User: The target is a PIN domain-containing protein from Bacteria; many members of this family are RNA-cutting enzymes. The binder is an antibody Fv, a heavy chain (H:) and a light chain (L:), each numbered sequentially along the sequence shown. What kind of site does it face?
Target sequence: MKSVYLIDSVILIDHLNGIKEATDWLLKNSERSVISVISRAEILAGIDQIDLKSTRLFLNTFQCYSIDEKIADKAAELRKKFRWKLPDAFQAAFAELNKISLVTRNTKDFRPEKHAFVFIPYTL
Starting design: VH: QVHLQQSGAELMKPGASVKISCKATGYTYTNGATEWVKQRPGHGLEWLGEIKPSNGAAHYNEKFKGKATFTTDTSSNTAYMQLSSLTSEDSAVYYCSRVNVLRGYYYWGQGTSVTVSS VL: DIVMTQATPSIPVTPGESVSISCRSNKSLESLRGLGFLYWFLQRPGQSPRLLIFRIDSRASGVPDRFSGSGSGTAFTLRISRVEAADVGIYFCLQLVQEPPTFGAGTKLELK

Here is the predicted structure of the unmutated complex.
């Protein structure tokens, strides 16, 4: 089955914080979902050492996309055009070049009416 | 759906090395890591470490660093563990396992008995 | 390392009884971002471990509802109502929070 969702860090963080909407969404959609090394780094950088094994196991449930030069060049274009912070520009680049949806709650930067790749899975 | 098939029992001499295989079937399971666990009477179950097939990253229990070495072959969905400089303390049943903590799957191989005889 | 203690090494049971198996950690497992950090397994003689409970209180697929898990912090319990002959074996707890993951020594459930 081909992946259709790139999960943004905020959704992963919601699940790790016990937010039921995130857990339910992930349980329904995880087999069609991927993460990026950007999200993996952000989650692991923010976790206490005592949680490291459980968090690594959670992240390992997803295929994880790596950065290459094509992604980097696209992220640079998107950052210049939309003034997104570089991590957000990478997430958008991953979504656009892989032709998949970025699943996020970050509506300040990622407005679905402006950007077709954006998917908002739930509101809190 | 995920099945882990381990290589057969090994009878080894002290000082030798042995390599145990763990083949996974069930394509969706390749995203996770292969865990390795040692079981001896009187010592229970001990985690040896893990290896992630997508990037070859391995994490070892400090107690077994230098004793166990993990590798993987993604083309065959097979993980390997090599045990070096075998002693009688290495006689055990060794398991591979794979876990999905989100969906609650935890699969174990059938175990590989390693016997180190003097 | 986090030490997992199962203080009772063996529990004799009669089919139909209810039994509880305890597991304690020497450090709180409630670091707590909703991951559920404690797992229960059954290992029957000559077999590999089988997952019963994940994330403290969630039953694995195919596990009967007479198995339940509970607990928090440093104290965790597996409860088996209406024990059956097929339930005999060794029950292990496992923490999957901190490296290295560590197992309890096991509690053997055996027929009287």
């Amino acid at each position: 089955m081909k992946s259709v969702y790139l999960i943004d860090s905020v959704i992963l963080i919601d699940h790790l914080n016990g937010i039921k909407e995130a857990t339910d969404w992930l349980l329904k959609n995880s087999e069609r979902s991927v993460i990026s090394v950007i999200s993996r780094a952000e989650i692991l950088a923010g976790i206490d050492q005592i949680d490291l094994k459980s968090t690594r196991l959670f992240l390992n449930t997803f295929q994880c996309y790596s950065i290459d030069e094509k992604i980097a060049d696209k992220a640079a274009e998107l950052r210049k055009k939309f003034r997104w912070k570089l991590p957000d520009a990478f997430q958008a680049a991953f979504a656009e070049l892989n032709k998949i949806s970025l699943v996020t709650r970050n509506t300040k930067d990622f407005r679905p009416e402006k950007h077709a790749f954006v998917f908002i899975p739930y509101t809190l | 759906q995920v099945h882990l098939q381990q290589s057969g029992a090994e009878l080894m001499k002290p000082g030798a090395s042995v390599k145990i295989s763990c083949k996974a079937t069930g394509y969706t399971y390749t995203n996770g890591a292969t865990e390795w666990v040692k079981q001896r009477p009187g010592h229970g179950l001990e985690w040896l470490g893990e290896i992630k097939p997508s990037n070859g990253a391995a994490h070892y229990n400090e107690k077994f660093k230098g004793k166990a070495t993990f590798t993987t072959d993604t083309s065959s969905n097979t993980a390997y563990m090599q045990l070096s400089s075998l002693t009688s303390e290495d006689s055990a049943v060794y398991y591979c396992s794979r876990v999905n903590v989100l969906r609650g799957y935890y699969y174990w191989g059938q175990g590989t008995s390693v016997t180190v005889s003097s | 390392d986090i030490v997992m203690t199962q203080a009772t090494p063996s529990i004799p049971v009669t089919p139909g009884e209810s039994v509880s198996i305890s597991c304690r950690s020497n450090k709180s497992l409630e670091s707590l971002r909703g991951l559920g950090f404690l797992y229960w397994f059954l290992q029957r003689p000559g077999q590999s471990p089988r997952l019963l409970i994940f994330r403290i209180d969630s039953r694995a697929s195919g596990v009967p509802d007479r198995f339940s898990g509970s607990g928090s912090g440093t104290a965790f319990t597996l409860r088996i109502s209406r024990v059956e002959a097929a339930d005999v074996g060794i029950y292990f707890c496992l923490q999957l929070v901190q490296e290295p993951p560590t197992f309890g020594a096991g509690t053997k459930l055996e027929l009287k």

Expert: The site is mostly helical, with loops at its edges. Target L16, L26, L27, L57 and F58 offer hydrophobic surface, R40, K53 and R56 are positive, E31 and D51 are negative, and N60, T61 and Q63 are polar. In the starting model, H:E35 and H:E50 form salt bridges with target K53, while the heavy chain's third loop (CDR-H3) lies over the hydrophobic patch. Both the structures and the shifts in binding are a computer model's estimates from predicted interfaces; nothing here is measured.

User: Step 1 combines H:K52Y in CDR-H2 with H:R103L and H:Y105R in CDR-H3. What happens?

Expert: Predicted affinity rises, and all three mutations carry forward. K52 sat against target N60 but close to the like-charged R40; Y52 keeps the N60 contact and adds a hydrogen bond to it. R103 had a salt bridge with target E31, and L103 rests on L27 and E31 instead. R105 now supplies the salt bridge to E31, where Y105 had no steady contact. A likely reason is that the positive charge facing E31 is kept while K52's clash of charge goes, though the three mutations aren't separated.

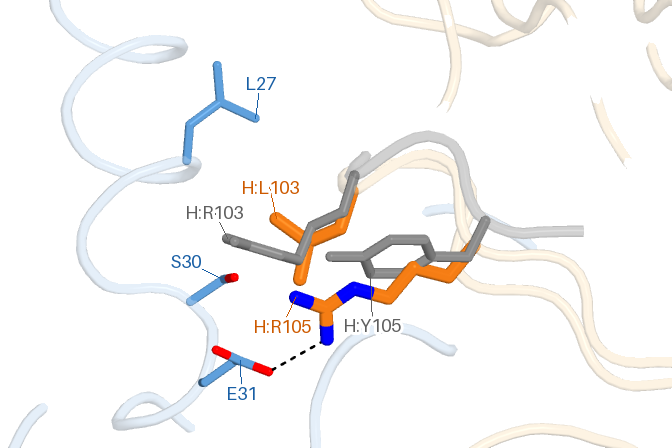
H:R103L and H:Y105R beside target L27, S30 and E31, with old side chains gray, new ones orange and target residues blue. The close-ups each come from a single predicted structure, whose polar contacts are dashed; the text counts only contacts that most of the models share.

User: Step 2 places two arginines on the heavy chain, H:N31R in CDR-H1 and H:N100R in CDR-H3. Does that help?

Expert: The pair is strongly disfavored by the calculation, so the best design so far stands. N31 only grazed target N60, T61, F62 and Q63, while N100 had a hydrogen bond to T61. With both arginines the model gives no trustworthy pose, so the new contacts can't be read. Two bulky, charged side chains may simply suit this polar edge poorly.

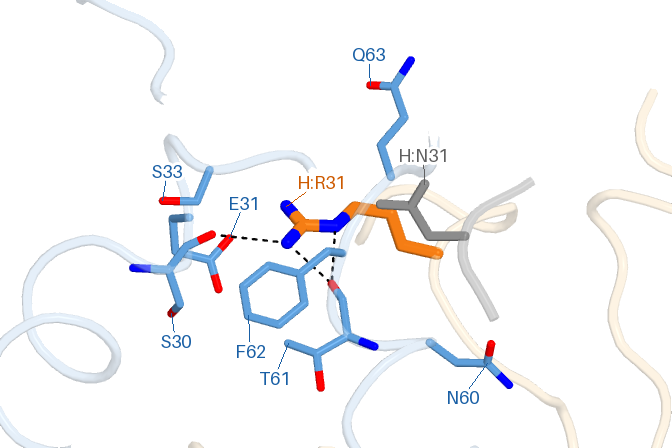
H:N31R near target S30, E31, S33, N60, T61, F62 and Q63.

User: Step 3 tries H:N31S together with L:G36D in CDR-L1 and L:L96M in CDR-L3. How does it fare?

Expert: Predicted affinity falls. S31 touches only target Q63, and position 36 has no steady contact either way. M96 still rests on target L57, but the backbone hydrogen bonds that L96 made with S54 are gone. That loss may contribute, although the step can't say which mutation matters most.

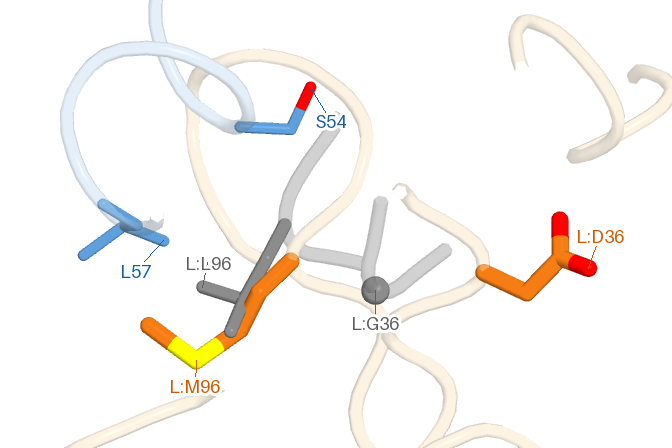
L:L96M and L:G36D, with target S54 and L57.

User: In step 4, H:L102E changes the middle of CDR-H3, alongside L:R33Y and L:L96P. What is the result?

Expert: A steep predicted loss. L102 lay against target L26, L27, F58 and T61, R33 made a backbone hydrogen bond with L16, and L96 touched L57 and bonded to S54 through its backbone. No reliable pose replaces these. Glutamate puts a charge where leucine met a largely hydrophobic surface, which probably hurts, but the light-chain mutations could share the blame.

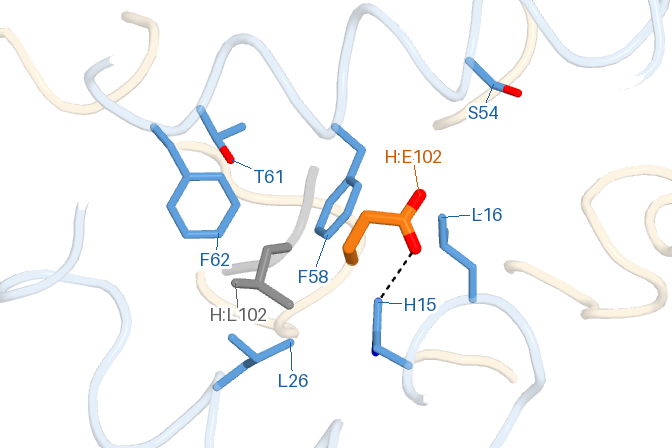
H:L102E near target H15, L16, L26, S54, F58, T61 and F62.

User: Step 5 pairs H:L103D with L:G36R. Better or worse?

Expert: Worse: the calculation disfavors the pair. L103 rested on target L27 and E31, whereas D103 only grazes L27. The salt bridge between H:E35 and target K53 also disappears, despite some new light-chain contacts around S54, T55 and L57. R36 touches nothing steadily. The likely problem is a negative side chain replacing a hydrophobic one next to negative E31.

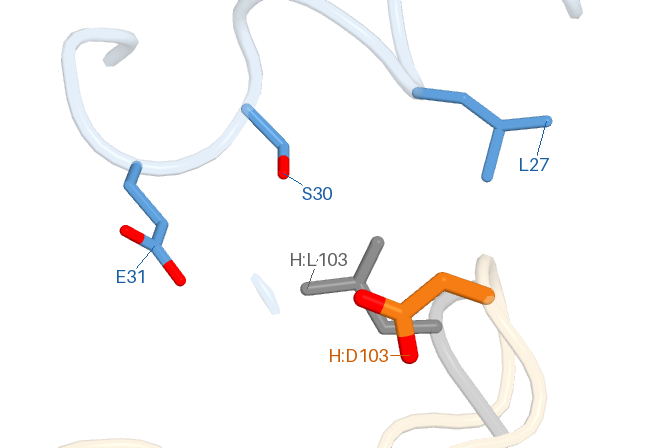
H:L103D beside target L27, S30 and E31.

User: Step 6 stays in CDR-L1 with L:S31V and L:R33L. What does the model say?

Expert: Predicted affinity drops here too. S31 had a hydrogen bond to target D51, and V31 merely brushes it. R33 gives up its backbone hydrogen bond with L16, and L33 settles on G18. Valine's side chain can't hydrogen-bond to D51, a plausible cost, but the share due to R33L is unknown.

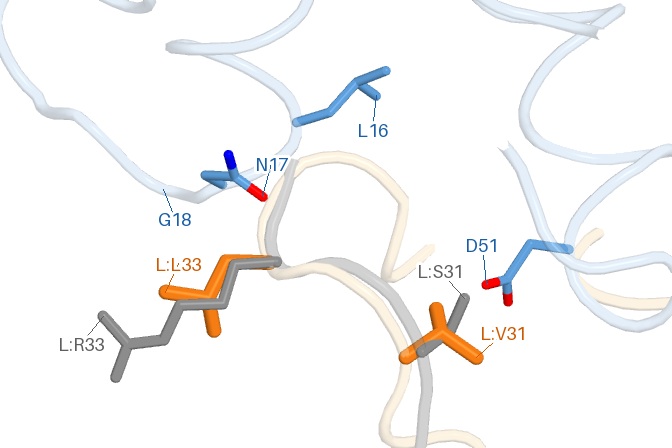
L:R33L and L:S31V around target L16, N17, G18 and D51.

User: Step 7 changes three heavy-chain residues: H:E35K in CDR-H1, and H:N100S and H:R105N in CDR-H3. What then?

Expert: The trio is heavily disfavored by the calculation. E35 had a salt bridge with target K53, R105 had one with E31, and N100 had a hydrogen bond to T61. The variant has no dependable pose. Charge offers a reasonable explanation: K35 would bring a positive group toward positive K53, and N105 can't replace the salt bridge to E31.

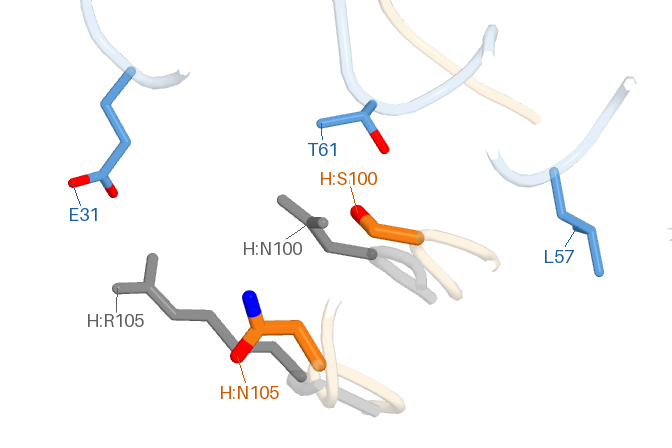
H:R105N and H:N100S, laid onto the earlier design's pose, near target E31, L57 and T61.

User: Step 8 joins H:Y27F in CDR-H1, L:G36I in CDR-L1 and L:E99P in CDR-L3. Any gain?

Expert: None; predicted affinity falls sharply. Positions 27 and 36 have no steady target contact before or after. E99 touched target K53 and had a salt bridge with R56; P99 keeps only the K53 contact. The bridge from H:E35 to K53 is lost as well, along with heavy-chain contacts on F58. Losing negative charge opposite K53 and R56 is the likeliest cause the contacts offer.

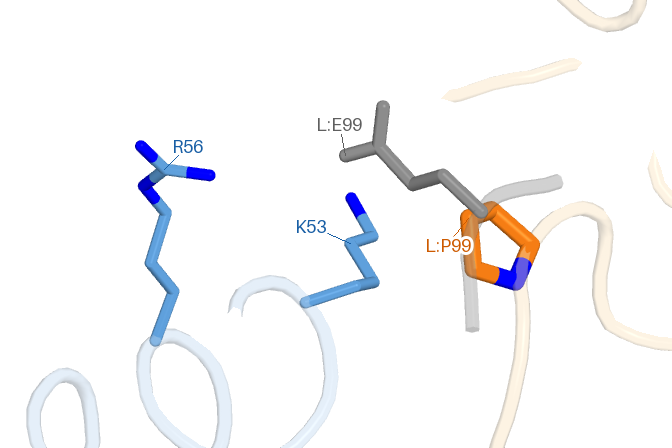
L:E99P facing target K53 and R56.

User: Step 9 brings H:N100Q, H:L102P and, in CDR-L3, L:V97S. How does that come out?

Expert: Far below the best design so far. N100's hydrogen bond to target T61, L102's contacts with L26, L27, F58 and T61, and V97's contact with I50 have no readable replacements, because the predicted pose isn't reliable. Proline offers less hydrophobic side chain than leucine, which may matter at 102, but the step doesn't isolate it.

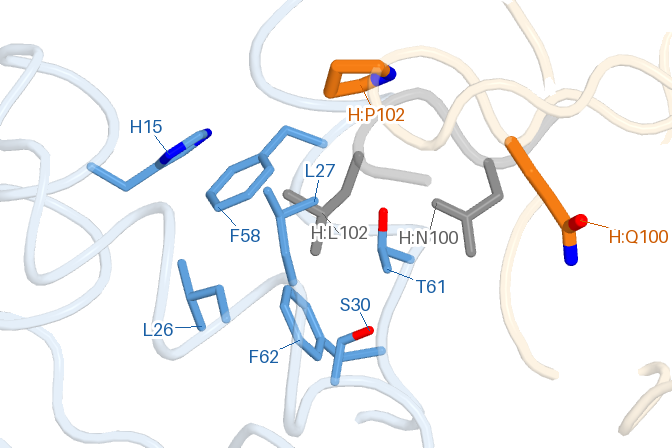
H:L102P and H:N100Q, laid onto the earlier design's pose, near target H15, L26, L27, S30, F58, T61 and F62.

User: Step 10 tries H:N31I with H:L103S and L:E99D. Is this combination favored?

Expert: No, it is strongly disfavored. I31 actually gains firmer contact with target F62 and Q63. Elsewhere, S103 only skims L27, D99 keeps K53 but loses the salt bridge with R56, and H:L102 lets go of F58 and T61. The small, polar serine probably can't replace leucine's hydrophobic contact, so this result says little against I31 itself.

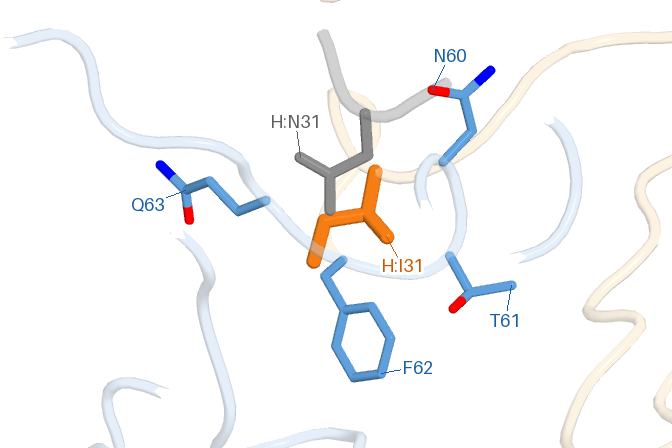
H:N31I near target N60, T61, F62 and Q63.

User: Step 11 shortens one side chain and enlarges another, with H:L103A and L:L96Y. What follows?

Expert: Predicted affinity falls a long way. L103 had rested on target L27 and E31, and L96 on L57 with backbone hydrogen bonds to S54. The model finds no convincing pose for the pair. Alanine may be too small to cover L27, and tyrosine may be too bulky beside L57, but neither is tested alone.

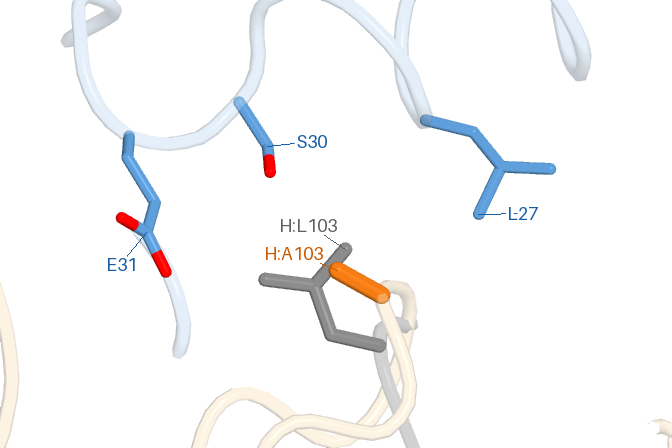
H:L103A beside target L27, S30 and E31.

User: Step 12 puts two mutations in CDR-H1, H:N31I and H:A33T. What does the calculation make of them?

Expert: It favors them, and both join the best design so far. I31 makes solid contact with target T61, F62 and Q63, where N31 only grazed them. T33 forms a hydrogen bond to N60, which A33 merely brushed. A larger hydrophobic side chain near F62 and a hydroxyl near N60 both seem fitting, though the gain belongs to the pair.

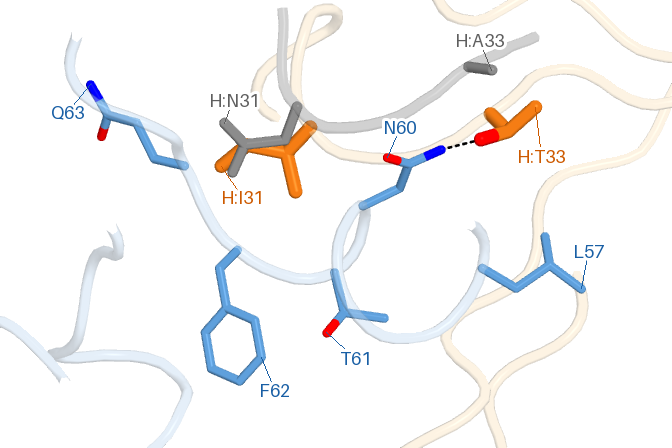
H:N31I and H:A33T around target L57, N60, T61, F62 and Q63.

User: Step 13 changes H:E50Y in CDR-H2, H:R105Q in CDR-H3 and L:L96H in CDR-L3. Does the design hold up?

Expert: It doesn't: the predicted loss is large. E50 had salt bridges with target K53 and R56, R105 had one with E31, and L96 rested on L57. No trustworthy pose shows what replaces them. Tyrosine and glutamine carry no charge to restore those bridges, which is probably a major part of the problem.

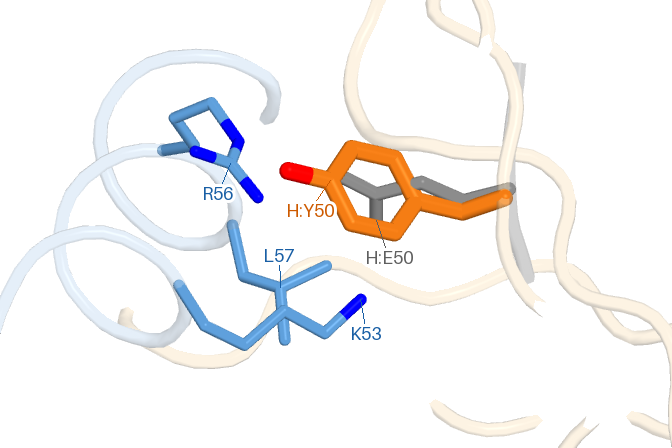
H:E50Y, laid onto the earlier design's pose, near target K53, R56 and L57.

User: Step 14 uses two hydrophobic replacements, H:R105I and L:L96V. What is the verdict?

Expert: Strongly disfavored by the calculation. V96 still touches target L57, but I105 has no steady contact where R105 had a salt bridge with E31, and H:L103 also loses E31. The missing positive charge is the clearest suspect.

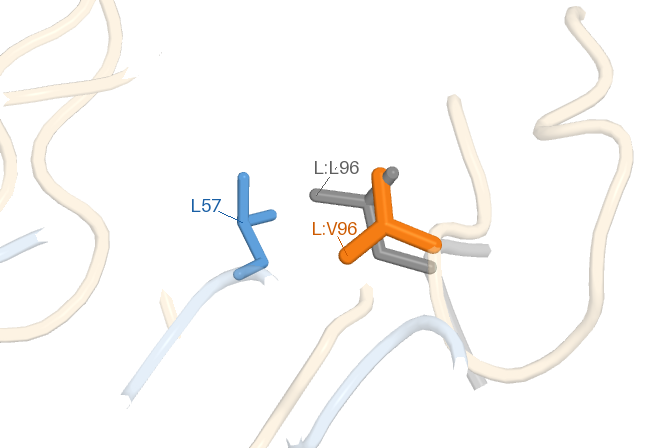
L:L96V beside target L57.

User: Step 15 swaps in close relatives in CDR-H1, H:I31L and H:T33S, plus L:R33N. Are they tolerated?

Expert: Together, no; predicted affinity falls steeply. L31 keeps target F62 and Q63 but loses T61, and S33 loses the hydrogen bond to N60 even though it still has a hydroxyl. N33 touches L16 but gives up R33's backbone hydrogen bond there and its contacts with N17 and G18. The lost contacts fit the direction of the result, but don't clearly explain its size.

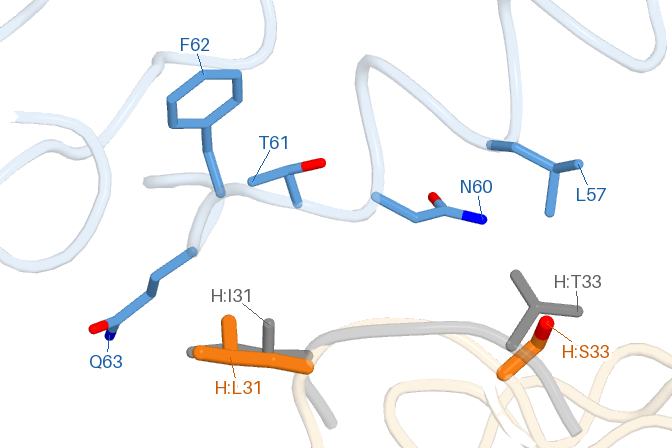
H:I31L and H:T33S near target L57, N60, T61, F62 and Q63.

User: Step 16 turns to the light chain with L:R33P and L:V97K. What changes?

Expert: Predicted affinity rises, and both mutations are kept. P33 retains contact with target N17 and G18 despite losing the backbone hydrogen bond with L16. K97 rests on I50 and gains a salt bridge with D51, which V97 couldn't form. L:L35 also reaches D51 and T55, while H:N100 loses T61. The opposite charges of K97 and D51 offer a likely reason, but R33P may contribute too.

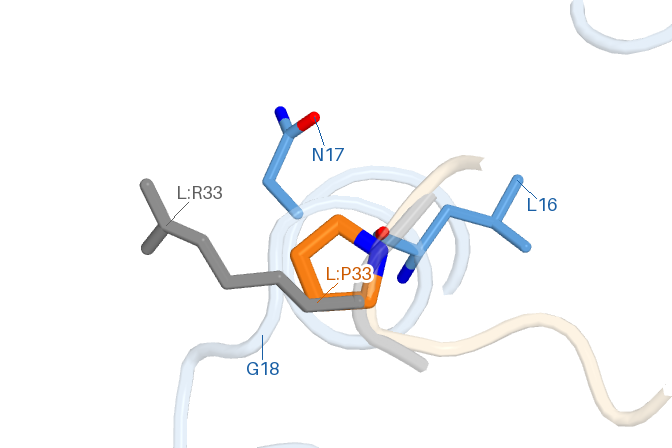
L:R33P near target L16, N17 and G18.

User: Step 17 combines H:Y29I in CDR-H1, H:N100D in CDR-H3 and L:E99D in CDR-L3. Where does it land?

Expert: Below the best design so far, which stays as it was. Position 29 has no steady contact in either version. D100 touches target T61 more firmly, and D99 keeps K53 while its salt bridge moves to R56. H:Y52 loses its hydrogen bond to N60, but H:T33 gains one. With losses and gains so mixed, the contacts don't explain the fall.

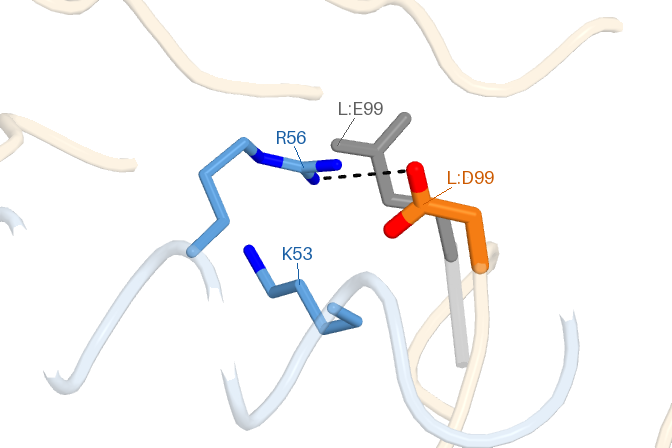
L:E99D facing target K53 and R56.

User: So which design comes out on top?

Expert: The design from step 16, carrying H:N31I, H:A33T, H:K52Y, H:R103L, H:Y105R, L:R33P and L:V97K. Its predicted affinity is far higher than the start's, and its modelled interface is confident. Whether it really binds is unknown.
Final design: VH: QVHLQQSGAELMKPGASVKISCKATGYTYTIGTTEWVKQRPGHGLEWLGEIYPSNGAAHYNEKFKGKATFTTDTSSNTAYMQLSSLTSEDSAVYYCSRVNVLLGRYYWGQGTSVTVSS VL: DIVMTQATPSIPVTPGESVSISCRSNKSLESLPGLGFLYWFLQRPGQSPRLLIFRIDSRASGVPDRFSGSGSGTAFTLRISRVEAADVGIYFCLQLKQEPPTFGAGTKLELK

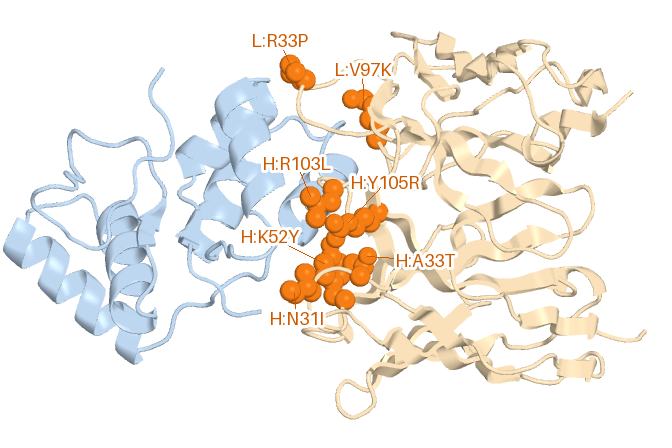
The whole final complex, with the target pale blue, the binder pale orange and the side chains that differ from the start as orange spheres.

User: What does this target want from a binder, then?

Expert: The predictions favor hydrophobic side chains in the middle and matched charges around them. At H:102, leucine covers target L26 and L27, and the sets with glutamate or proline there fall sharply. At H:103, leucine suits L27 and the edge of E31; aspartate, serine and alanine all appear in losing sets. L:L96 rests on L57, and no set that replaces it does better, even when methionine or valine keeps that contact.

For charge, the predictions favor arginine at H:105 facing E31, since every set with asparagine, glutamine or isoleucine there loses heavily. Acidic residues at H:50 and L:99 suit K53 and R56, and lysine at L:97 suits D51. Avoid placing positive charge toward K53 or negative charge beside E31.

At the polar edge, tyrosine at H:52 suits N60, and serine at L:31 suits D51. Isoleucine at H:31 contacts F62 and Q63, but succeeds only alongside H:A33T; threonine's own value is less certain, as its hydrogen bond to N60 isn't among the final design's contacts. Proline at L:33 appears in a winning pair, while leucine, tyrosine and asparagine there appear in losing sets. Most mutations were tried in company, so these are leanings to test one at a time, not settled rules.